# Designing a minibinder against a Mucilaginibacter zinc-ribbon protein

The target was a zinc-ribbon domain-containing protein from Mucilaginibacter.

Target sequence: METVTPGNANYIITHYMGLLTEPEMIALKHHRHSLKLREMPDSEIRTKIYLRNQWLTDEPEILAQLEEGYVKFILNCAERILKEQPNEVFFNWCPKCGKLARTPQAKQCRFCGYDWHEQATSDSTLR

Starting binder sequence: QEEEEEEEEAEEEIEEISERIDEVMSAIDGLIDIIDSLQRLKDSLSSQNEAQQALISAAIPIILSIIDIIASLAPILDSLEIILAALQQQ

Folding the sequences together gives this model.
């Protein structure tokens, strides 16, 4: 029922990182740290430390997840999570405007200002 | 309302742990920068005199000590990420 969009995928990656597999988490960290390191001077020591801690990776099977780009990678992660563990993800839609809240815990929409603190006490979707 | 305060406290904990993660990673990067500076200093020295030889000889164990400190910080980062994931799934 939920259509996976880049926004919904980003929401899952941001707030449900624990649902990623180990190869997915390593690929995610590799992508994020690679972006950061592009803005830093080259450092052989930094690269070695990052590889040792799996903040970067040189494993071809893990890197293959990123071959079609970051957006496709997060879509694939979100599709897997929603297929295998759909009850573990709470999409916190604003009840008034229908936009996705920034976090699963938010009780006020940042887009329209609607406040649903009282309504949220009867919502059992997030066990 | 009690539930509103509990939910705001959960969001504050998530934000605090996220800030801790960023701070630990920034500290690790700062330590790496120190290693890079020490390596550049060591590479720029020559063995022309006793003071330069002593400085070259001292730089290696300092670099290794900093690497050990980084190795001690990495498990803390892992633990914080585990705590964050658990808080997000409450």
């Amino acid at each position: 029922m939920e259509t996976v969009t880049p926004g919904n995928a980003n929401y899952i990656i941001t707030h449900y990182m624990g649902l990623l597999t180990e190869p997915e988490m390593i690929a995610l960290k590799h992508h994020r740290h690679s972006l950061k390191l592009r803005e830093m001077p080259d450092s052989e020591i930094r690269t070695k430390i990052y590889l040792r801690n799996q903040w970067l990776t040189d494993e071809p099977e893990i890197l293959a997840q990123l071959e079609e780009g970051y957006v496709k990678f997060i879509l694939n992660c979100a599709e897997r999570i929603l297929k295998e563990q759909p009850n573990e993800v709470f999409f916190n839609w604003c009840p008034k405007c229908g936009k996705l809240a920034r976090t699963p815990q938010a009780k006020q929409c940042r887009f329209c200002g609607y406040d649903w603190h009282e309504q949220a006490t009867s919502d059992s979707t997030l066990r | 309302q009690e539930e509103e305060e509990e939910e705001e406290e959960a969001e504050e904990e998530i934000e605090e742990i996220s800030e801790r993660i960023d701070e630990v990673m920034s500290a690790i990067d700062g330590l790496i920068d120190i290693i890079d500076s020490l390596q550049r200093l060591k590479d720029s020295l020559s063995s022309q005199n006793e003071a330069q030889q002593a400085l070259i000889s001292a730089a290696i164990p300092i670099i290794l000590s900093i690497i050990d400190i980084i190795a001690s910080l990495a498990p803390i980062l892992d633990s914080l990420e585990i705590i964050l994931a658990a808080l997000q799934q409450q």

All structures and effects on binding described here were computed with a model, not measured.

## Step 1: I28E

Our model estimated that I28E greatly diminished binding compared with the starting design, the first reference. In the binder's first helix, I28 had rested against the target's W55. With glutamate there, the binder could not be placed on the target with confidence. A charged group is probably a poor substitute for a hydrocarbon side chain beside this aromatic ring, and the change was dropped.

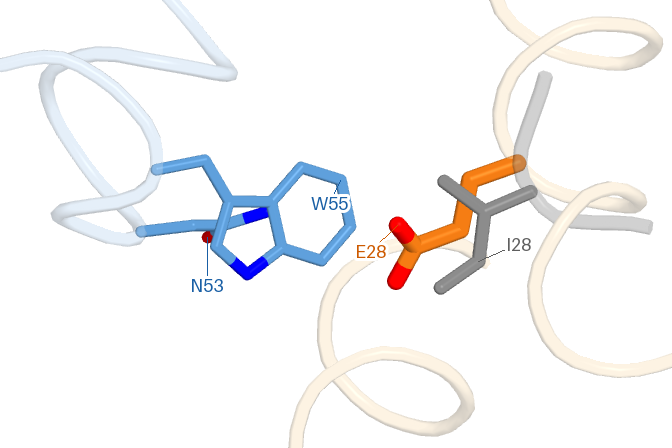
I28E beside target residues N53 and W55, with the old side chain in gray, the new one in orange and the target's residues in blue. These views use one predicted model apiece and draw its polar contacts as dashes; the description keeps to bonds found in a majority of the models.

## Step 2: Q88A

With Q88A, the binder was predicted to bind more tightly. Late in the second helix, Q88 had hydrogen-bonded to the target's T14 backbone and leaned on H15, whereas alanine met the target's Q105.

The binder also shifted. Its I67 and A71 came against target I49 and W55, respectively, and its D68 formed a salt bridge with target R52. Meanwhile, binder I70, L77 and E81 lost their respective contacts with I49, W55 and K29. The gain may have come from this new seating more than from alanine's own contact. The Q88A design became the reference.

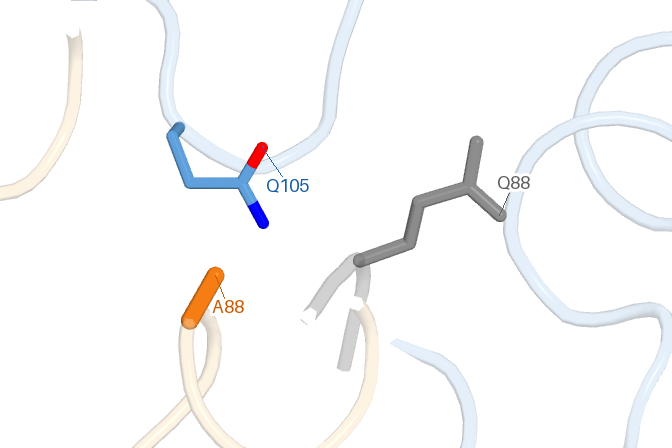
Q88A near target Q105, with the old binder laid onto the new pose.

## Step 3: D36S

Compared with the reference, D36S produced looser predicted binding. D36, in the binder's first helix, had formed a hydrogen bond with the target's S43, which serine only grazed. Serine is both shorter than aspartate and uncharged, so this step alone could not separate the loss of reach from the loss of charge. Aspartate was retained.

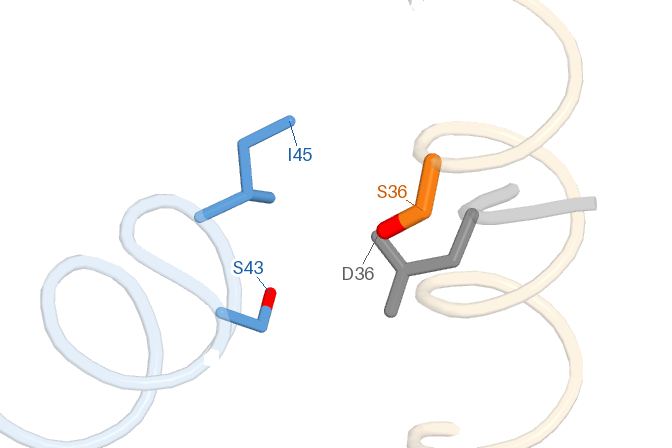
D36S with target residues S43 and I45.

## Step 4: A71L

On making A71L, predicted binding went down sharply. A71, in the second helix, had sat against the target's W55. Leucine kept that contact and also reached target N53, while binder A88 gained a backbone hydrogen bond to target Q105. However, binder M25 came away from target Y50. The larger side chain probably crowded a closely fitted patch, at a cost the added contacts could not repay. The reference was unchanged.

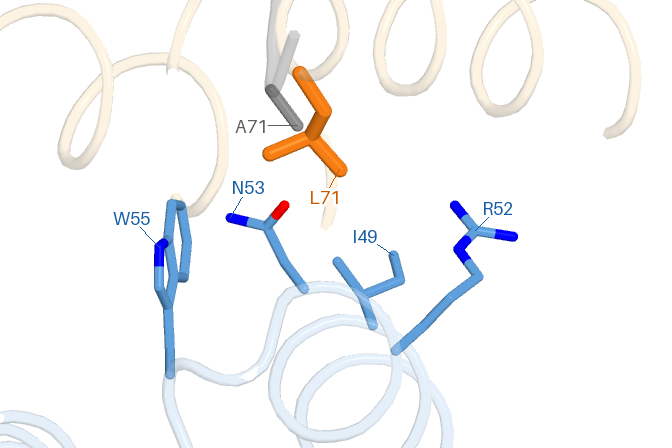
A71L among target residues I49, R52, N53 and W55.

## Step 5: E15Q

With the reference as the baseline, E15Q kept predicted affinity about level. Neither glutamate nor glutamine at this first-helix position made a consistent contact with the target in this comparison. Glutamine has nearly the same shape without the charge, so the charge seemed to contribute little in this design. The change was not carried forward.

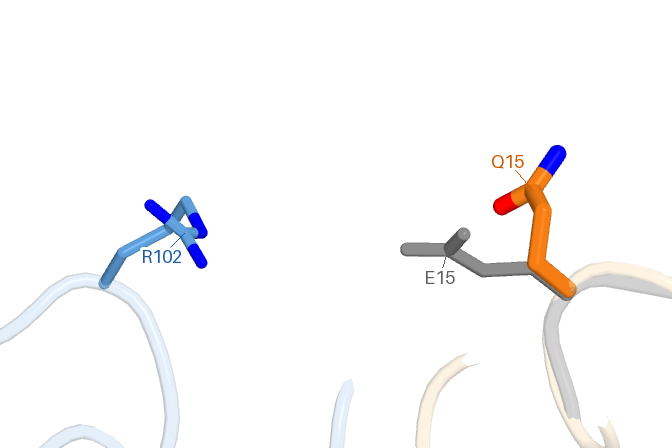
E15Q shown with the target's R102.

## Step 6: A71M

Once A71M was made, the modelled interaction was severely undermined. Methionine touched the target's I49 and N53 but gave up alanine's contact with W55, and binder M25 again lost target Y50. Branched leucine and flexible methionine had now both fared badly, which suggested that the difficulty at this second-helix position was size. Alanine stayed.

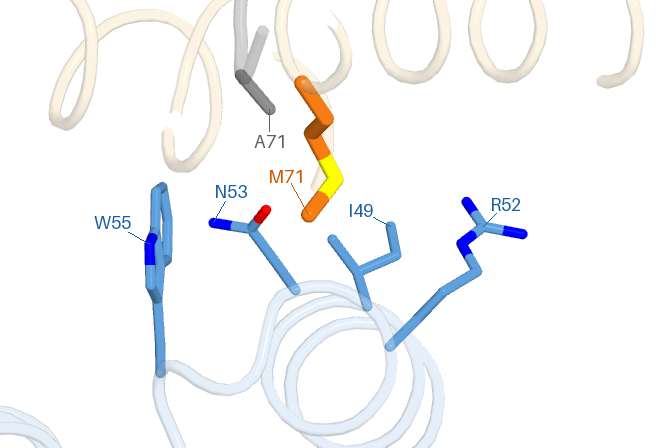
A71M among target residues I49, R52, N53 and W55.

## Step 7: M25E

Our model estimated that M25E strongly diminished binding. The binder's M25, in the first helix, had nestled against target H33, Y50 and W55. Glutamate still touched W55, hydrogen-bonded to H33 and formed a salt bridge with target K36. Yet the binder moved, and its I67, D68 and A71 lost their respective partners I49, R52 and W55. The new polar bonds apparently could not replace a nonpolar fit among aromatic rings, and the change was discarded.

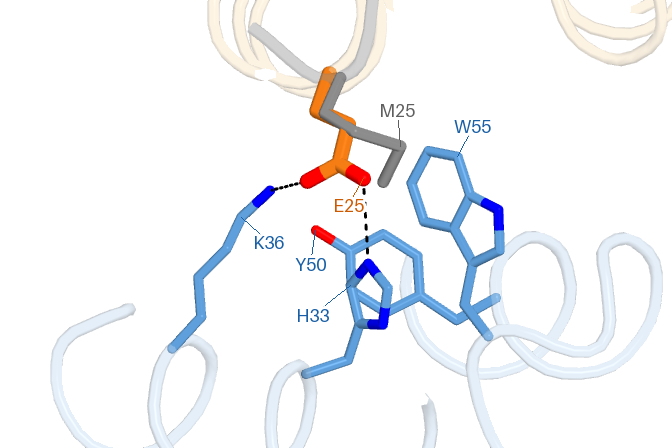
Binder change M25E with target residues H33, K36, Y50 and W55.

## Step 8: M25Q

With M25Q, the binder was predicted to bind far less tightly. Where methionine had engaged the target's H33, Y50 and W55, glutamine left the model without a reliable arrangement of the complex. Because glutamine is neutral and close to methionine in length, charge alone was unlikely to explain the preceding result. Polarity itself seemed unwelcome here, and methionine was kept.

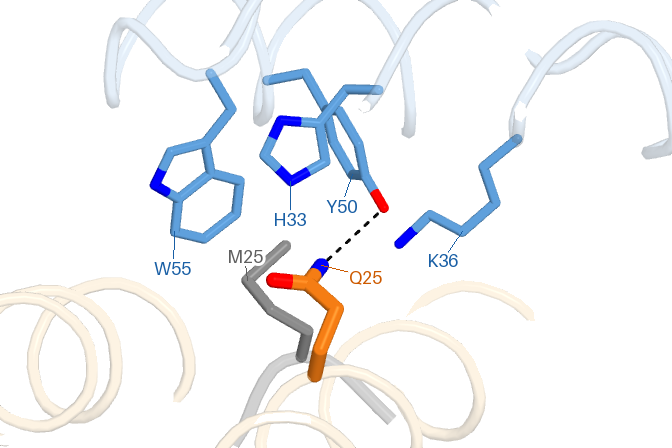
Binder change M25Q with target residues H33, K36, Y50 and W55.

## Step 9: I28F

Set against the reference, I28F produced much looser computed binding. Phenylalanine kept this first-helix position against target W55 and also reached I49. Binder A74, E81 and A88 gained interactions with target N53, K29 and Q105, respectively, but binder A71 left W55 and binder Q89 lost its hydrogen bond to target Y16.

Taken with I28E, this suggested that the position needed a side chain both nonpolar and compact enough to share W55 with the second helix. Isoleucine remained.

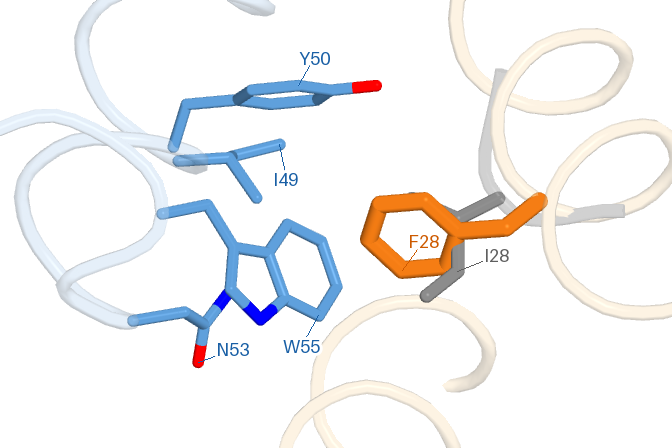
I28F with target residues I49, Y50, N53 and W55.

## Step 10: D78Y

For D78Y, predicted binding went down steeply. D78, in the second helix, had formed a salt bridge with target K29. Tyrosine instead lay against K29 and the target's own M25. Elsewhere, binder E8 paired with target R110 and binder E81 met target M17, while binder E4 came close to the like-charged target D115. The lost bridge, the bulky ring and that repulsion were all possible causes, and this step did not distinguish them. The change was dropped.

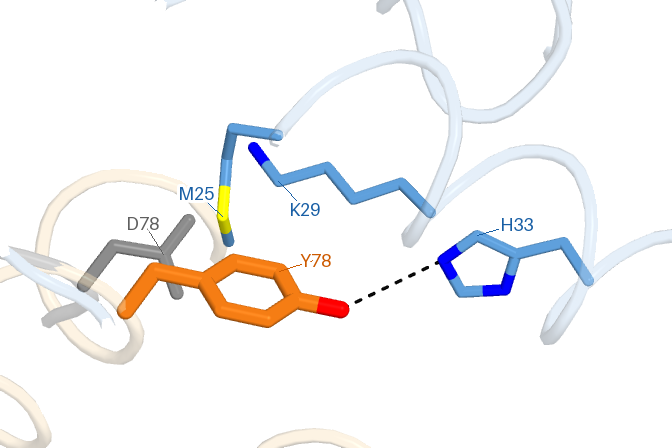
D78Y with the target's M25, K29 and H33.

## Step 11: D36N

Relative to the reference, D36N lowered predicted affinity. Asparagine preserved the hydrogen bond from the first helix to target S43, so the contacts did not explain the decline. Both serine and asparagine removed a negative charge, however, which may have been useful near basic target residues such as R46. Aspartate was again retained.

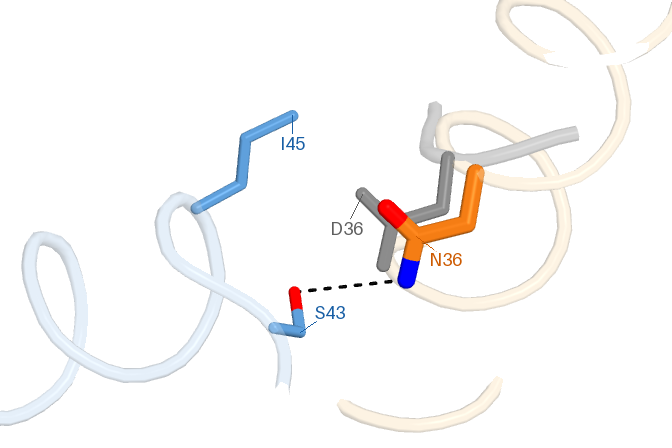
D36N with target residues S43 and I45.

## Step 12: A85Q

Once A85Q was made, the modelled interaction was strengthened. Alanine, late in the second helix, had only brushed the target's H15. Glutamine lay along H15 and M17 and hydrogen-bonded to the target backbone at T14 and M17, so it plausibly filled space that alanine had left open.

In the binder's opening loop, E2 gained contact with target R110 and E8 with target Q105 and K107, while E4 left target H117. The design carrying Q88A and A85Q became the reference.

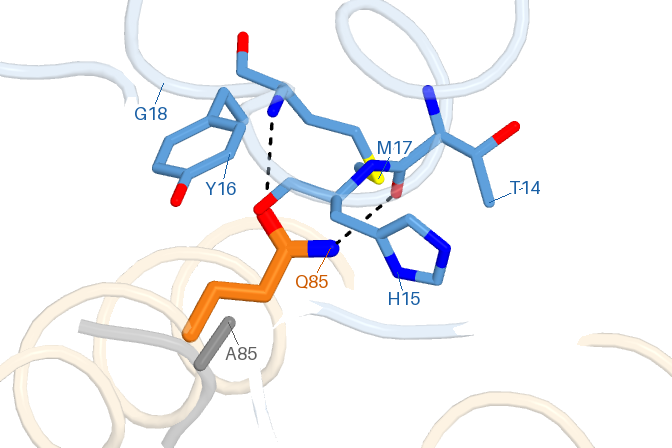
A85Q beside target residues T14, H15, Y16, M17 and G18.

## Step 13: D78T

Our model estimated that D78T did not appreciably change binding. Threonine gave up the salt bridge to target K29 and made only glancing contact with K29 and M17. In the binder's loop, E4 met target H117 and E7 paired with target K107, while the recent E2 and E8 contacts disappeared. The bridge from D78 thus looked dispensable, making tyrosine's bulk a likelier reason for the result in step 10. The reference kept D78.

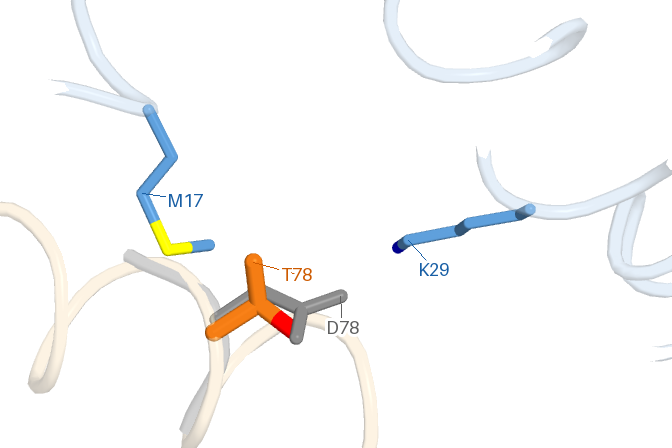
D78T with target residues M17 and K29.

## Step 14: Q85M

With Q85M, the binder was expected to bind about as tightly as the reference. Methionine stayed against the target's H15 and M17 without glutamine's hydrogen bonds to the backbone, and binder E5 picked up target R110. Since these similarly long side chains performed alike, their advantage over alanine probably lay more in covering this surface than in hydrogen bonding. Glutamine was carried forward.

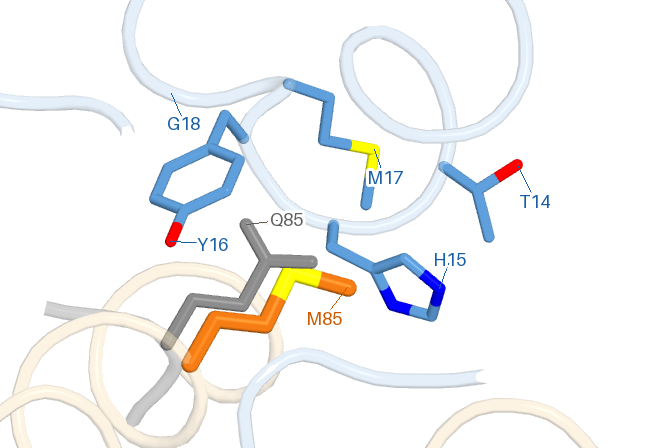
Q85M beside target residues T14, H15, Y16, M17 and G18.

## Step 15: I32V

When compared with the reference, I32V produced roughly equivalent predicted binding. I32, in the first helix, had touched target R46 and I49, while the shorter valine reached only R46. The backbone hydrogen bond between binder D29 and R46 also went, as did the contact of binder E2 with target R110. The position seemed to tolerate a small trim that kept it branched and nonpolar, but the change was not adopted.

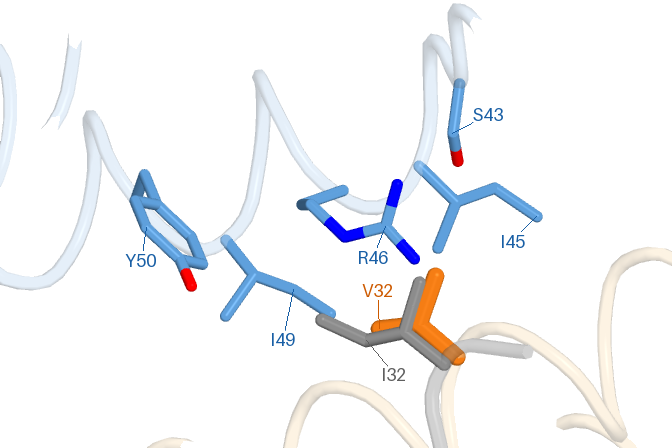
I32V with target residues S43, I45, R46, I49 and Y50.

## Step 16: D29P

After D29P, computed binding fell a long way. From the first helix, D29 had formed salt bridges with target K36 and R46, hydrogen-bonded to Y50 and touched M40, and it also had a backbone hydrogen bond with R46. With proline, the model found no dependable placement for the binder. Proline removes the carboxylate and tends to disrupt helices, so either effect could have been responsible. Aspartate stayed.

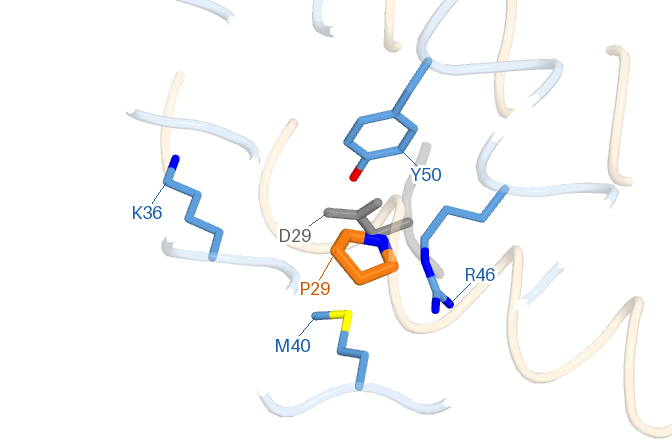
D29P with target residues K36, M40, R46 and Y50.

## Step 17: Q89T

Judged against the reference, Q89T kept predicted affinity near baseline. At the end of the second helix, Q89 had hydrogen-bonded to target Y16 and rested against Y16 and P104. Threonine retained only the packing against Y16. Binder E6 also approached the like-charged target D115, and binder E2 left target R110. Glutamine's extra interactions apparently mattered little, and the reference stood.

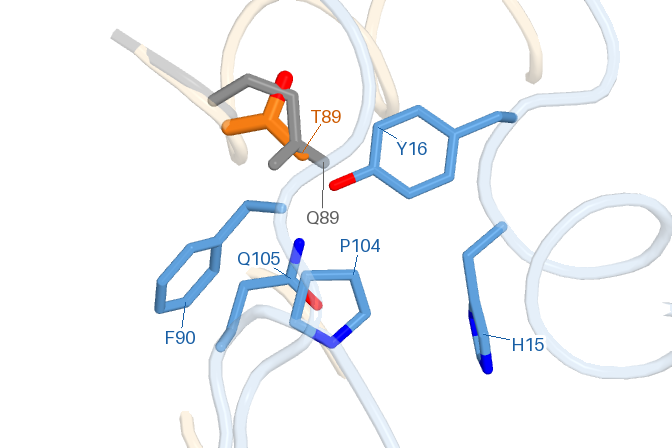
Q89T with target residues H15, Y16, F90, P104 and Q105.

## Step 18: M25W

Once M25W was made in the binder, the predicted interaction was badly undermined. Tryptophan touched the same target residues as methionine, namely H33, Y50 and W55, but the binder was repositioned. Its E2 lost target R110, its E8 lost Q105 and K107, and its E4 gained H117. A large, rigid ring probably could not settle where a slender, flexible chain had. Nonpolar character alone seemed insufficient, and methionine remained.

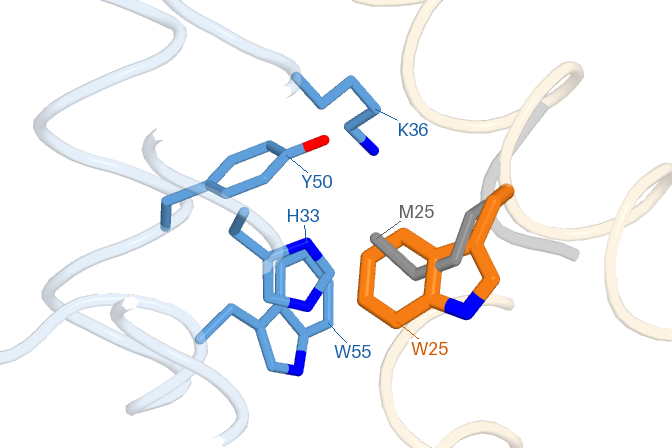
Binder change M25W with target residues H33, K36, Y50 and W55.

## Step 19: D68E

Our model estimated that D68E left binding essentially unchanged. Both aspartate and glutamate formed a salt bridge from the second helix to the target's R52, and the only loss elsewhere was the contact of binder E2 with target R110. Arginine's long, flexible side chain could presumably accommodate either acid. The change was not carried forward.

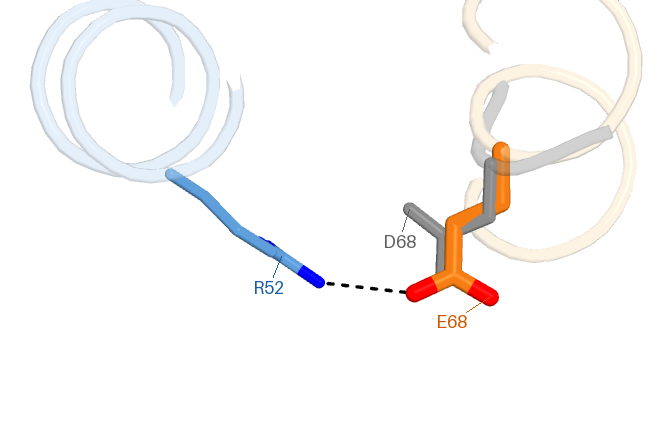
D68E beside the target's R52.

## The final design

The best design was the reference from step 12, carrying Q88A and A85Q. It was predicted to bind far better than the starting design, and its interface was modelled with confidence.

Final binder sequence: QEEEEEEEEAEEEIEEISERIDEVMSAIDGLIDIIDSLQRLKDSLSSQNEAQQALISAAIPIILSIIDIIASLAPILDSLEIILQALAQQ

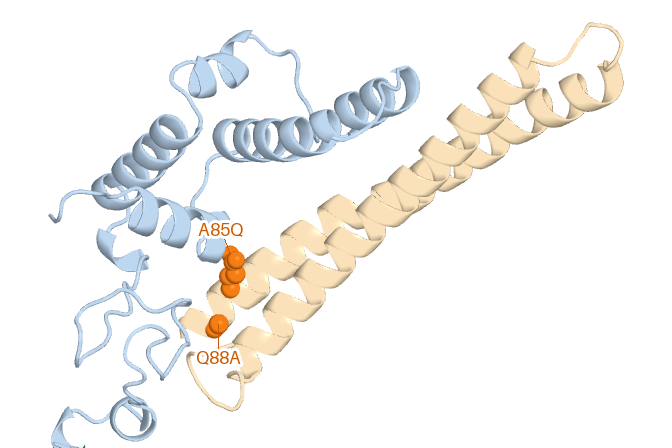
The whole final complex, with the target in pale blue, the binder in pale orange and the side chains changed by A85Q and Q88A as orange spheres.

## What this target wants from a binder

The predictions favored a closely fitted nonpolar surface around the target's W55: flexible methionine at binder position 25, compact isoleucine at 28 and small alanine at 71. Polar replacements at 25 and 28, and larger side chains at any of these positions, were strongly disfavored even when they added contacts.

Beside that patch, the predictions favored aspartate at binder position 29, facing target K36, R46 and Y50, and at 36, facing target S43. Proline at 29 and neutral serine or asparagine at 36 were changes to avoid. Late in the second helix, they favored alanine at 88 and a long side chain at 85, either glutamine or methionine, to cover target H15 and M17.

Other binder positions allowed more freedom. Predicted binding held with glutamine at 15, valine at 32, glutamate at 68, and threonine at 78 or 89, although bulky tyrosine at 78 was strongly disfavored. Contacts from the binder's acidic opening loop came and went without tracking the outcomes, which suggested that the helices carried the interface.